Side-chain replacements in an antibody Fv against a ubiquitin-like domain-containing protein

The target is a ubiquitin-like domain-containing protein from Eubacteriales.

Target sequence: MDKINVEVIVPAINKKYEFLLPIVMKVNVAKQLMTGIVCNLEGINFDNENLMLCYIDKGEEIGSNLSIEEAGIKDGSKLLMV

Starting Fv, with heavy (H:) and light (L:) chains each numbered sequentially: VH: QVQLQESGPGLVKPSETLSLTCTVSGFSKGYAYYHWVRQAPGKGLEWLGVISDSGNYDYNTPFTSRLTISVDTSKNQFSLKLSSVTAADTAVYYCARVNLLNREHWGQGTLVTVSS VL: EIVLTQSPDFQSVTPKEKVTITCRASQSVSTILHWYQQKPDQSPKLLIKHATTRESGIPSRFSGSGSGTDFTLTINSLEAEDAATYYCQQDYLSLITFGQGTKLEIK

The predicted pose of the binder on its target:
Amino acid sequence: MDKINVEVIVPAINKKYEFLLPIVMKVNVAKQLMTGIVCNLEGINFDNENLMLCYIDKGEEIGSNLSIEEAGIKDGSKLLMV
Amino acid sequence: QVQLQESGPGLVKPSETLSLTCTVSGFSKGYAYYHWVRQAPGKGLEWLGVISDSGNYDYNTPFTSRLTISVDTSKNQFSLKLSSVTAADTAVYYCARVNLLNREHWGQGTLVTVSS
Amino acid sequence: EIVLTQSPDFQSVTPKEKVTITCRASQSVSTILHWYQQKPDQSPKLLIKHATTRESGIPSRFSGSGSGTDFTLTINSLEAEDAATYYCQQDYLSLITFGQGTKLEIK
């Protein structure tokens, strides 16, 4: 099972996390799981439906029905959760 | 916090199936990867395989024909079946759980001896 | 398959000395290499993840370096409790592999 390390930056709380994501996982599933993890770790309550997962360089929202691999997300990629 | 415990028979006859269960207790729900690793007496660590909460799996090449790993998320358990065992399969078997943040927990290991 | 080759296989060391253990991968694993410590009759314990990041609770005398194919675990001032077997492990590809191990003993 191919997995990659992805850095997710959450500006609202000035935190970043390194996640180990399966490349076949859909982006919307990954966002939901990562949001849940961040909320649990930080003791906060983000609404997943109000958050976007974006490419860091252009700030463009990543297509939710793409897999991690299909979205062009590679090992060491940096993403924004806004 | 999160604790893993291997269980199953400590003695298995040659040609039979080795069957182990790993029970995950304590807190930490979330998507994870579930591994089996073994260590023959006096030898190094050998990765057997992994299964994810979504059921995707990979097995180490020498074991692809004999190994089945399964997960039951409703029971917080995952299991190992290794068929057609020989004395070479005698080892301490470890289970391990790795979450999406690459935080991991290991069981204490259980010795399985393959002997007549 | 990615083969990890550790060096040395065995080393007898004096307390307070600097110890260096290497791990060479047969092909690049980027920085996706981890170091484990295993004491007799215990499960492996993660020391360093992603080549350089110490796991929580690991003493600062342990450090890791490297990327690609060549990685190093360093113990800057060996303590008696550090006598153990050390393994590198990669999970860059779907098939996880361990190095053969390096056993450290105290003189």

All structures and binding effects described here are computed predictions, and none has been measured.

The first trial makes the replacement L:S94Y in CDR-L3, where the serine grazes target Met1 and Asp2. Would this variant be predicted to bind better or worse than its parent, the starting design? Far worse. No reliable bound pose emerges, so the tyrosine's contacts are unknown, though its ring may be too bulky beside the target's N-terminus. The parent, always the best design so far, keeps its serine.

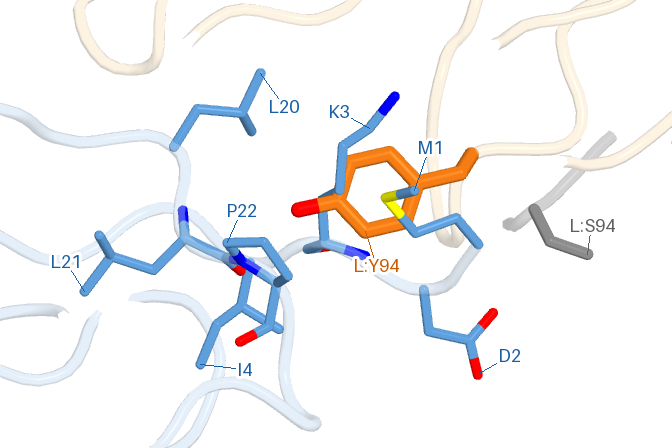
L:S94Y laid onto the parent's pose, with the old side chain gray, the new one orange and target residues, including Met1, Asp2 and Lys3, blue. Dashes in these pictures mark polar contacts in a single prediction; the text counts only contacts that most of the models share.

L:Tyr92, in the same loop, has only a glancing contact with target Asp75. In which direction does predicted binding move with L:Y92L? Sharply downward, and the tyrosine stays. The variant cannot be placed on the target with confidence. So faint a contact does not explain the loss; perhaps the ring supports the loop's shape.

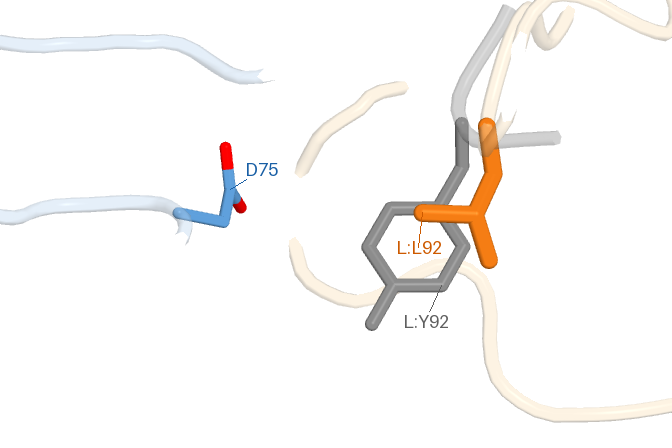
L:Y92L laid onto the parent's pose, beside target Asp75.

In CDR-H3, H:Leu100 rests against target Leu33 and Ile37, both helical residues, and shares a backbone hydrogen bond with target Leu20. Is H:L100S likely to strengthen binding? No, it is predicted to weaken it greatly, and the leucine is kept. The modelled complex is too uncertain to read. A small polar serine probably cannot cover this hydrophobic patch, which may also unsettle the backbone pairing.

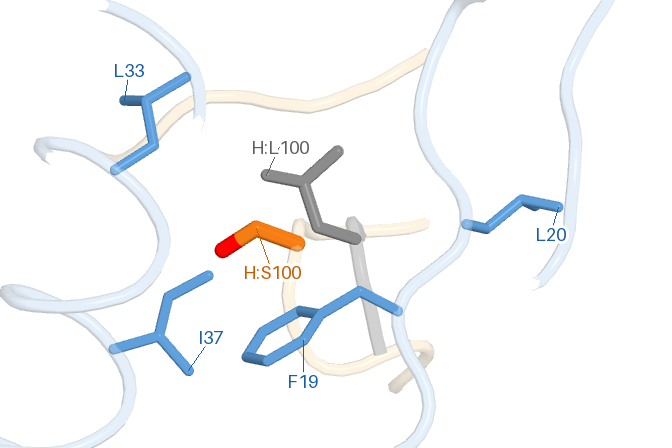
H:L100S laid onto the parent's pose, with target Phe19, Leu20, Leu33 and Ile37.

L:Leu93 in CDR-L3 only brushes target Asp2. Would L:L93G be expected to bind better or worse than the parent? Better, and it becomes the new parent. The glycine is just as marginal to Asp2, but H:Asn102 now meets target Leu20, while H:Leu101 loses touch with target Leu41. The benefit seems indirect, possibly because glycine frees the loop to settle differently.

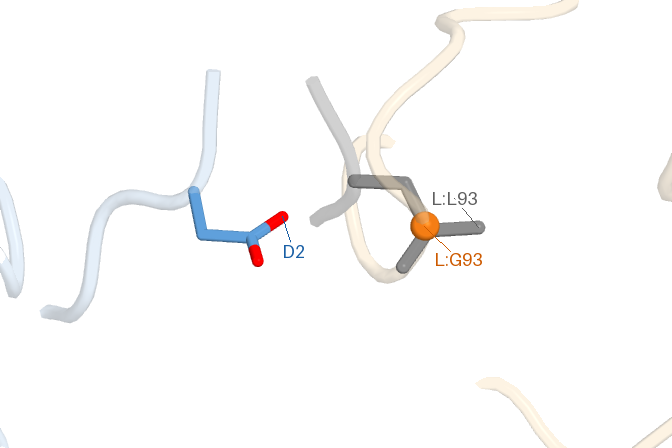
L:L93G next to target Asp2.

In this parent, L:Ile32 of CDR-L1 lies against target Asp75. Which way does L:I32R shift computed binding? Upward, so the replacement is carried forward. The arginine forms a salt bridge with Asp75, and L:Ser94 gains contact with target Met1, although L:Asp91 loses a salt bridge to target Lys3. A positive charge plausibly suits the acidic loop residue better than a hydrocarbon does.

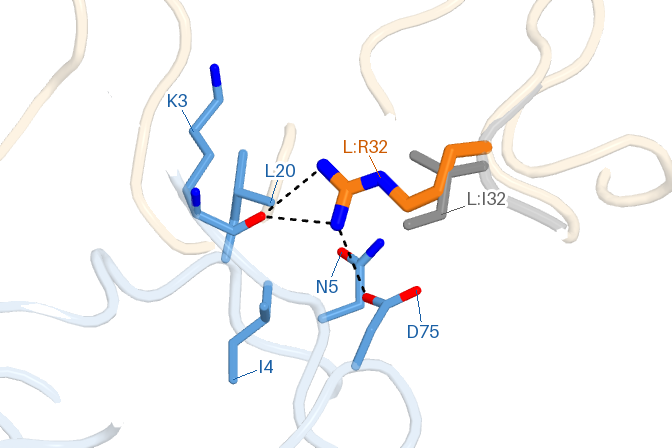
L:I32R among target residues including Lys3, Asn5 and Asp75.

H:Ser52 in CDR-H2 sits against target Met1. Is H:S52L likely to strengthen binding? Yes, the predicted gain is large, and the leucine joins the parent. It touches both Met1 and Pro22 of the target, probably filling a nonpolar space that serine leaves open. Elsewhere, L:Asp91 regains its salt bridge to target Lys3, which also comes near the like charge of L:Arg32. Some packing is lost, including that of H:Tyr31 on target Pro22.

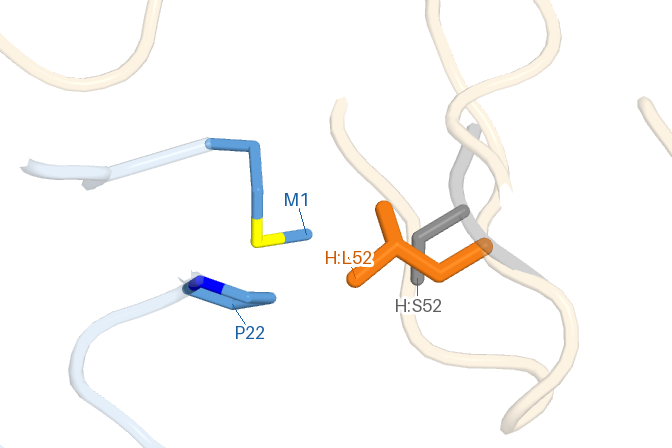
H:S52L with target Met1 and Pro22.

H:Tyr33 in CDR-H1 contacts target Lys3, Leu20 and Pro22, and hydrogen-bonds to the backbone of that leucine. Would H:Y33F be predicted to bind better or worse? Neither; it is about the same, and the parent retains tyrosine. Phenylalanine loses the hydrogen bond but preserves the packing and adds target Met1. This suggests that the ring matters more than its hydroxyl.

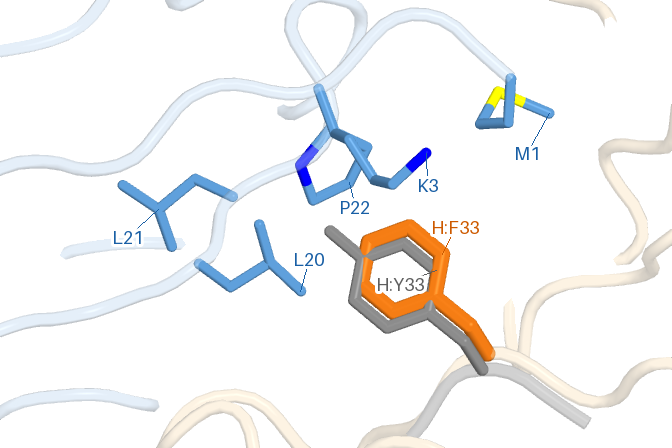
H:Y33F with target Met1, Lys3, Leu20, Leu21 and Pro22.

H:Asp58 in CDR-H2 lies against target Met1 and hydrogen-bonds to its backbone. Where does H:D58F take predicted binding? Steeply downward, so the aspartate remains. The phenylalanine meets target Asp2 instead, and Met1 also loses its contact with H:Leu52 and its backbone hydrogen bond with L:Ser94. A ring that cannot replace the aspartate's hydrogen bond seems to disturb the wider hold on the N-terminus, despite new contacts elsewhere.

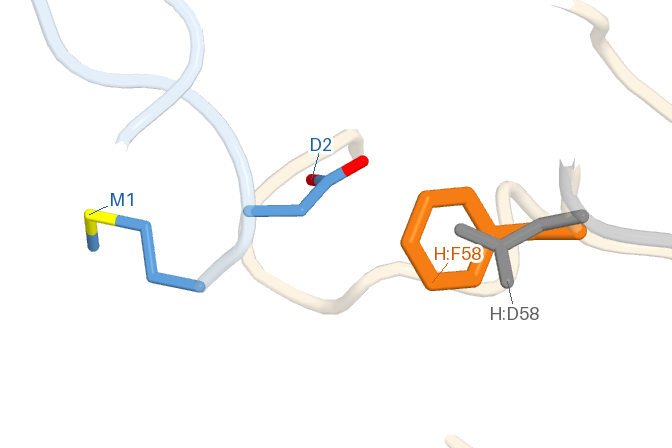
H:D58F beside target Met1 and Asp2.

H:Leu52 spans target Met1 and Pro22. Is H:L52F likely to improve binding? No, the modelled binding is far weaker, and leucine stays. Phenylalanine keeps both partners and reaches target Met25, but H:Tyr31 loses its own contact with that methionine. With leucine ahead of both serine and phenylalanine, the site appears to suit a medium-sized hydrophobic group, while a rigid ring may crowd its neighbors.

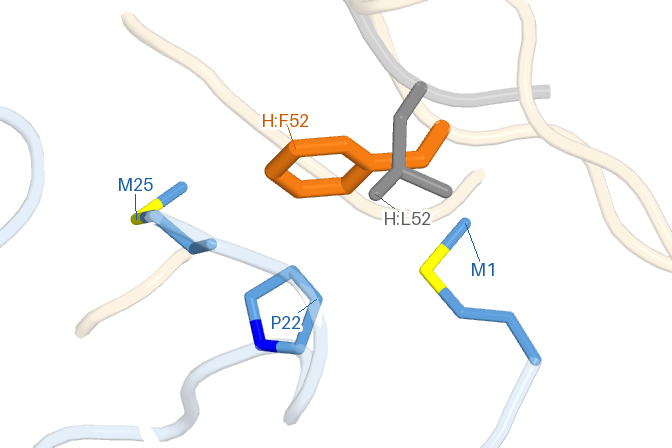
H:L52F with target Met1, Pro22 and Met25.

L:Asp91 in CDR-L3 presses against target Lys3 and forms a salt bridge with it. Would L:D91N be expected to bind better or worse than the parent? Worse, and it is set aside. Asparagine still touches Lys3 and makes a backbone hydrogen bond to it, while L:Arg32 trades its hydrogen bond with target Asn5 for one with the Lys3 backbone. Since aspartate and asparagine are similar in size, the missing charge is the likely cause.

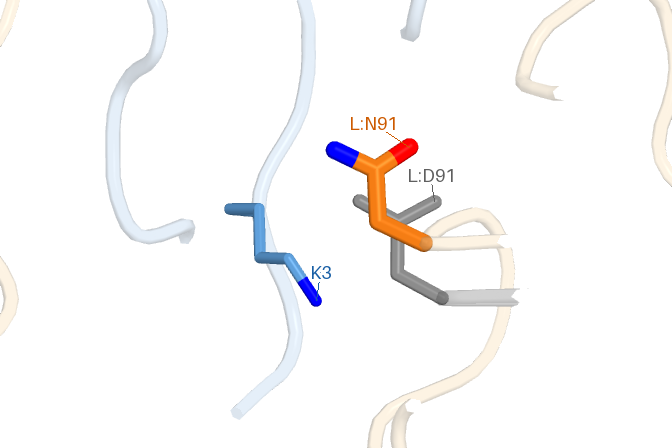
L:D91N beside target Lys3.

In the current parent, H:Leu101 of CDR-H3 nestles against target Phe19, Ile37 and Leu41. In which direction does H:L101V move computed binding? Downward, leaving the parent unchanged. Valine keeps only the contact with Phe19. It is still hydrophobic, but apparently too short to reach the helical residues as well as the strand.

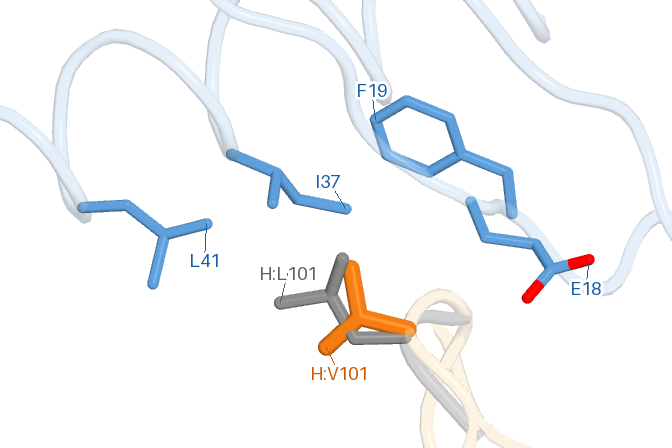
H:L101V with target Glu18, Phe19, Ile37 and Leu41.

H:Y33W replaces the tyrosine that lies over target Lys3, Leu20 and Pro22 and bonds to the Leu20 backbone. Is it likely to strengthen binding? No, it is predicted to weaken it and is not adopted. Tryptophan adds contact with target Leu21 but lacks the hydrogen bond, and L:Ser94 loses its packing against target Met1. Because phenylalanine does without that bond at no evident cost, the larger ring is the more plausible problem.

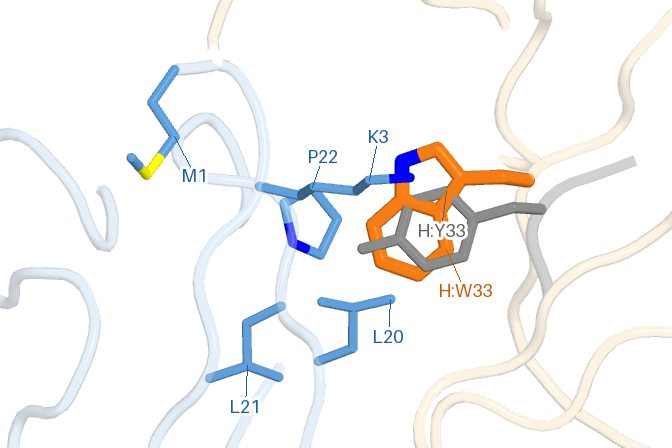
H:Y33W with target Met1, Lys3, Leu20, Leu21 and Pro22.

L:Leu95 in CDR-L3 just reaches target Met1. Would L:L95I be predicted to bind better or worse? About the same, so the leucine stays. Isoleucine makes no consistent contact with the target. Exchanging similar side chains at the fringe of the interface probably changes little that matters.

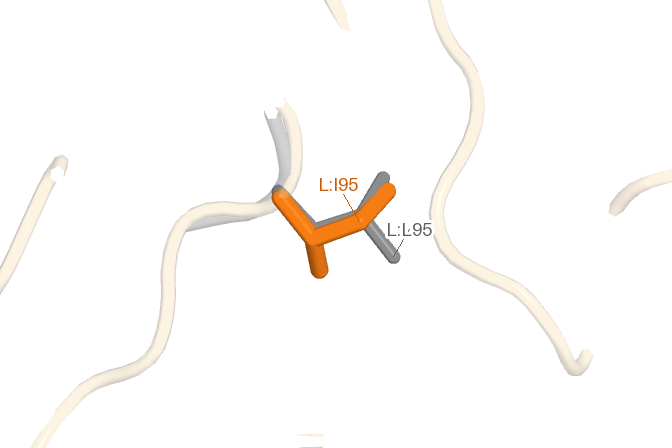
L:L95I, with no target residue near enough to be drawn.

H:Tyr57 in CDR-H2 makes only light contact with target Met1. Which way does predicted binding go with H:Y57R? There is no clear change, and the parent stands. Arginine likewise skims Met1. Neither side chain seems engaged enough for the difference in shape and charge to count.

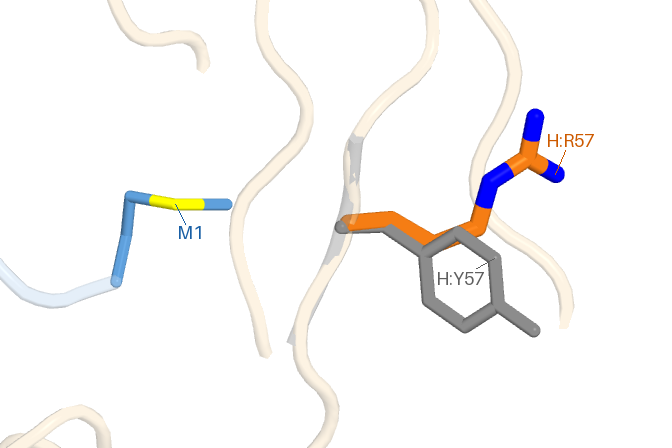
H:Y57R near target Met1.

H:Y33V puts a small branched side chain where the tyrosine meets target Lys3, Leu20 and Pro22. Is stronger binding likely? No, predicted binding is far weaker, and tyrosine is retained. No dependable pose is found for the variant. Taken with the phenylalanine and tryptophan results, this suggests that a single aromatic ring fits here and that valine covers too little surface.

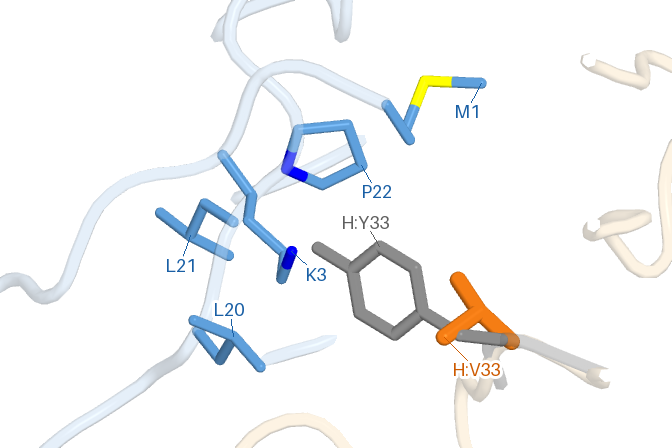
H:Y33V laid onto the parent's pose, with target residues including Lys3, Leu20 and Pro22.

H:Asn56 in CDR-H2 lightly touches target Met1 and Val24. Would H:N56F be expected to bind better or worse than the parent? Far worse, so asparagine is kept. The ring settles against target Asp2 and Val24, while H:Leu52 and H:Asp58 both lose their hold on Met1. H:Asp58 also ends up near the negative charge of target Asp2. The added bulk probably displaces the N-terminus from its seat.

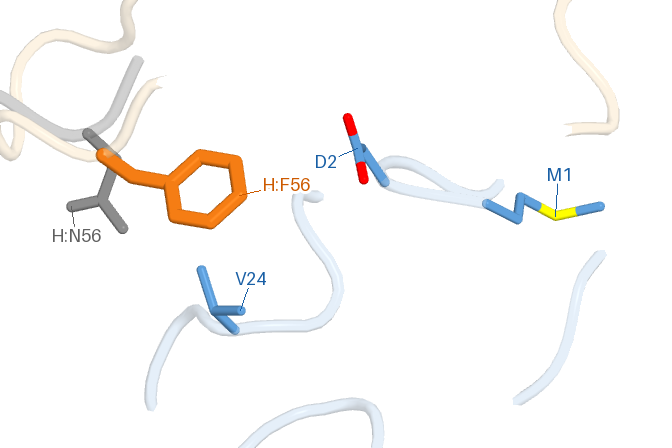
H:N56F with target Met1, Asp2 and Val24.

Which design ranks best overall? The one carrying L:L93G, L:I32R and H:S52L, which has a confidently modelled interface and is predicted to bind far better than the starting Fv.

Its sequence: VH: QVQLQESGPGLVKPSETLSLTCTVSGFSKGYAYYHWVRQAPGKGLEWLGVILDSGNYDYNTPFTSRLTISVDTSKNQFSLKLSSVTAADTAVYYCARVNLLNREHWGQGTLVTVSS VL: EIVLTQSPDFQSVTPKEKVTITCRASQSVSTRLHWYQQKPDQSPKLLIKHATTRESGIPSRFSGSGSGTDFTLTINSLEAEDAATYYCQQDYGSLITFGQGTKLEIK

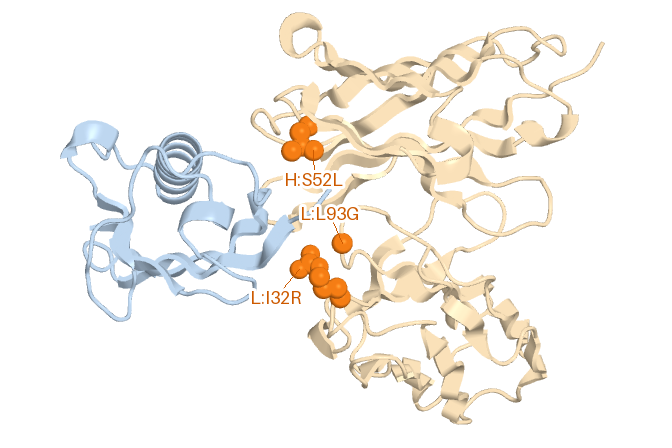
The whole final complex, with the target pale blue, the binder pale orange and the side chains that differ from the start as orange spheres.

What does this target want from a binder? The predictions favor hydrophobic side chains with leucine's reach at H:100 and H:101, covering target Phe19, Leu33, Ile37 and Leu41 beside the backbone pairing with target Leu20. They favor a single aromatic ring, tyrosine or phenylalanine, at H:33, and they hold target Met1 best with leucine at H:52 and aspartate at H:58. On the light chain they favor complementary charges, with L:Asp91 facing target Lys3 and L:Arg32 facing target Asp75, along with glycine at L:93 and tyrosine at L:92.

The predictions argue against shortening the CDR-H3 leucines, neutralizing L:Asp91, or enlarging or removing the ring at H:33. They also weigh heavily against new aromatic rings around the target's N-terminus, at H:52, H:56, H:58 or L:94. The peripheral positions H:57 and L:95 tolerate the replacements tried, with no predicted gain.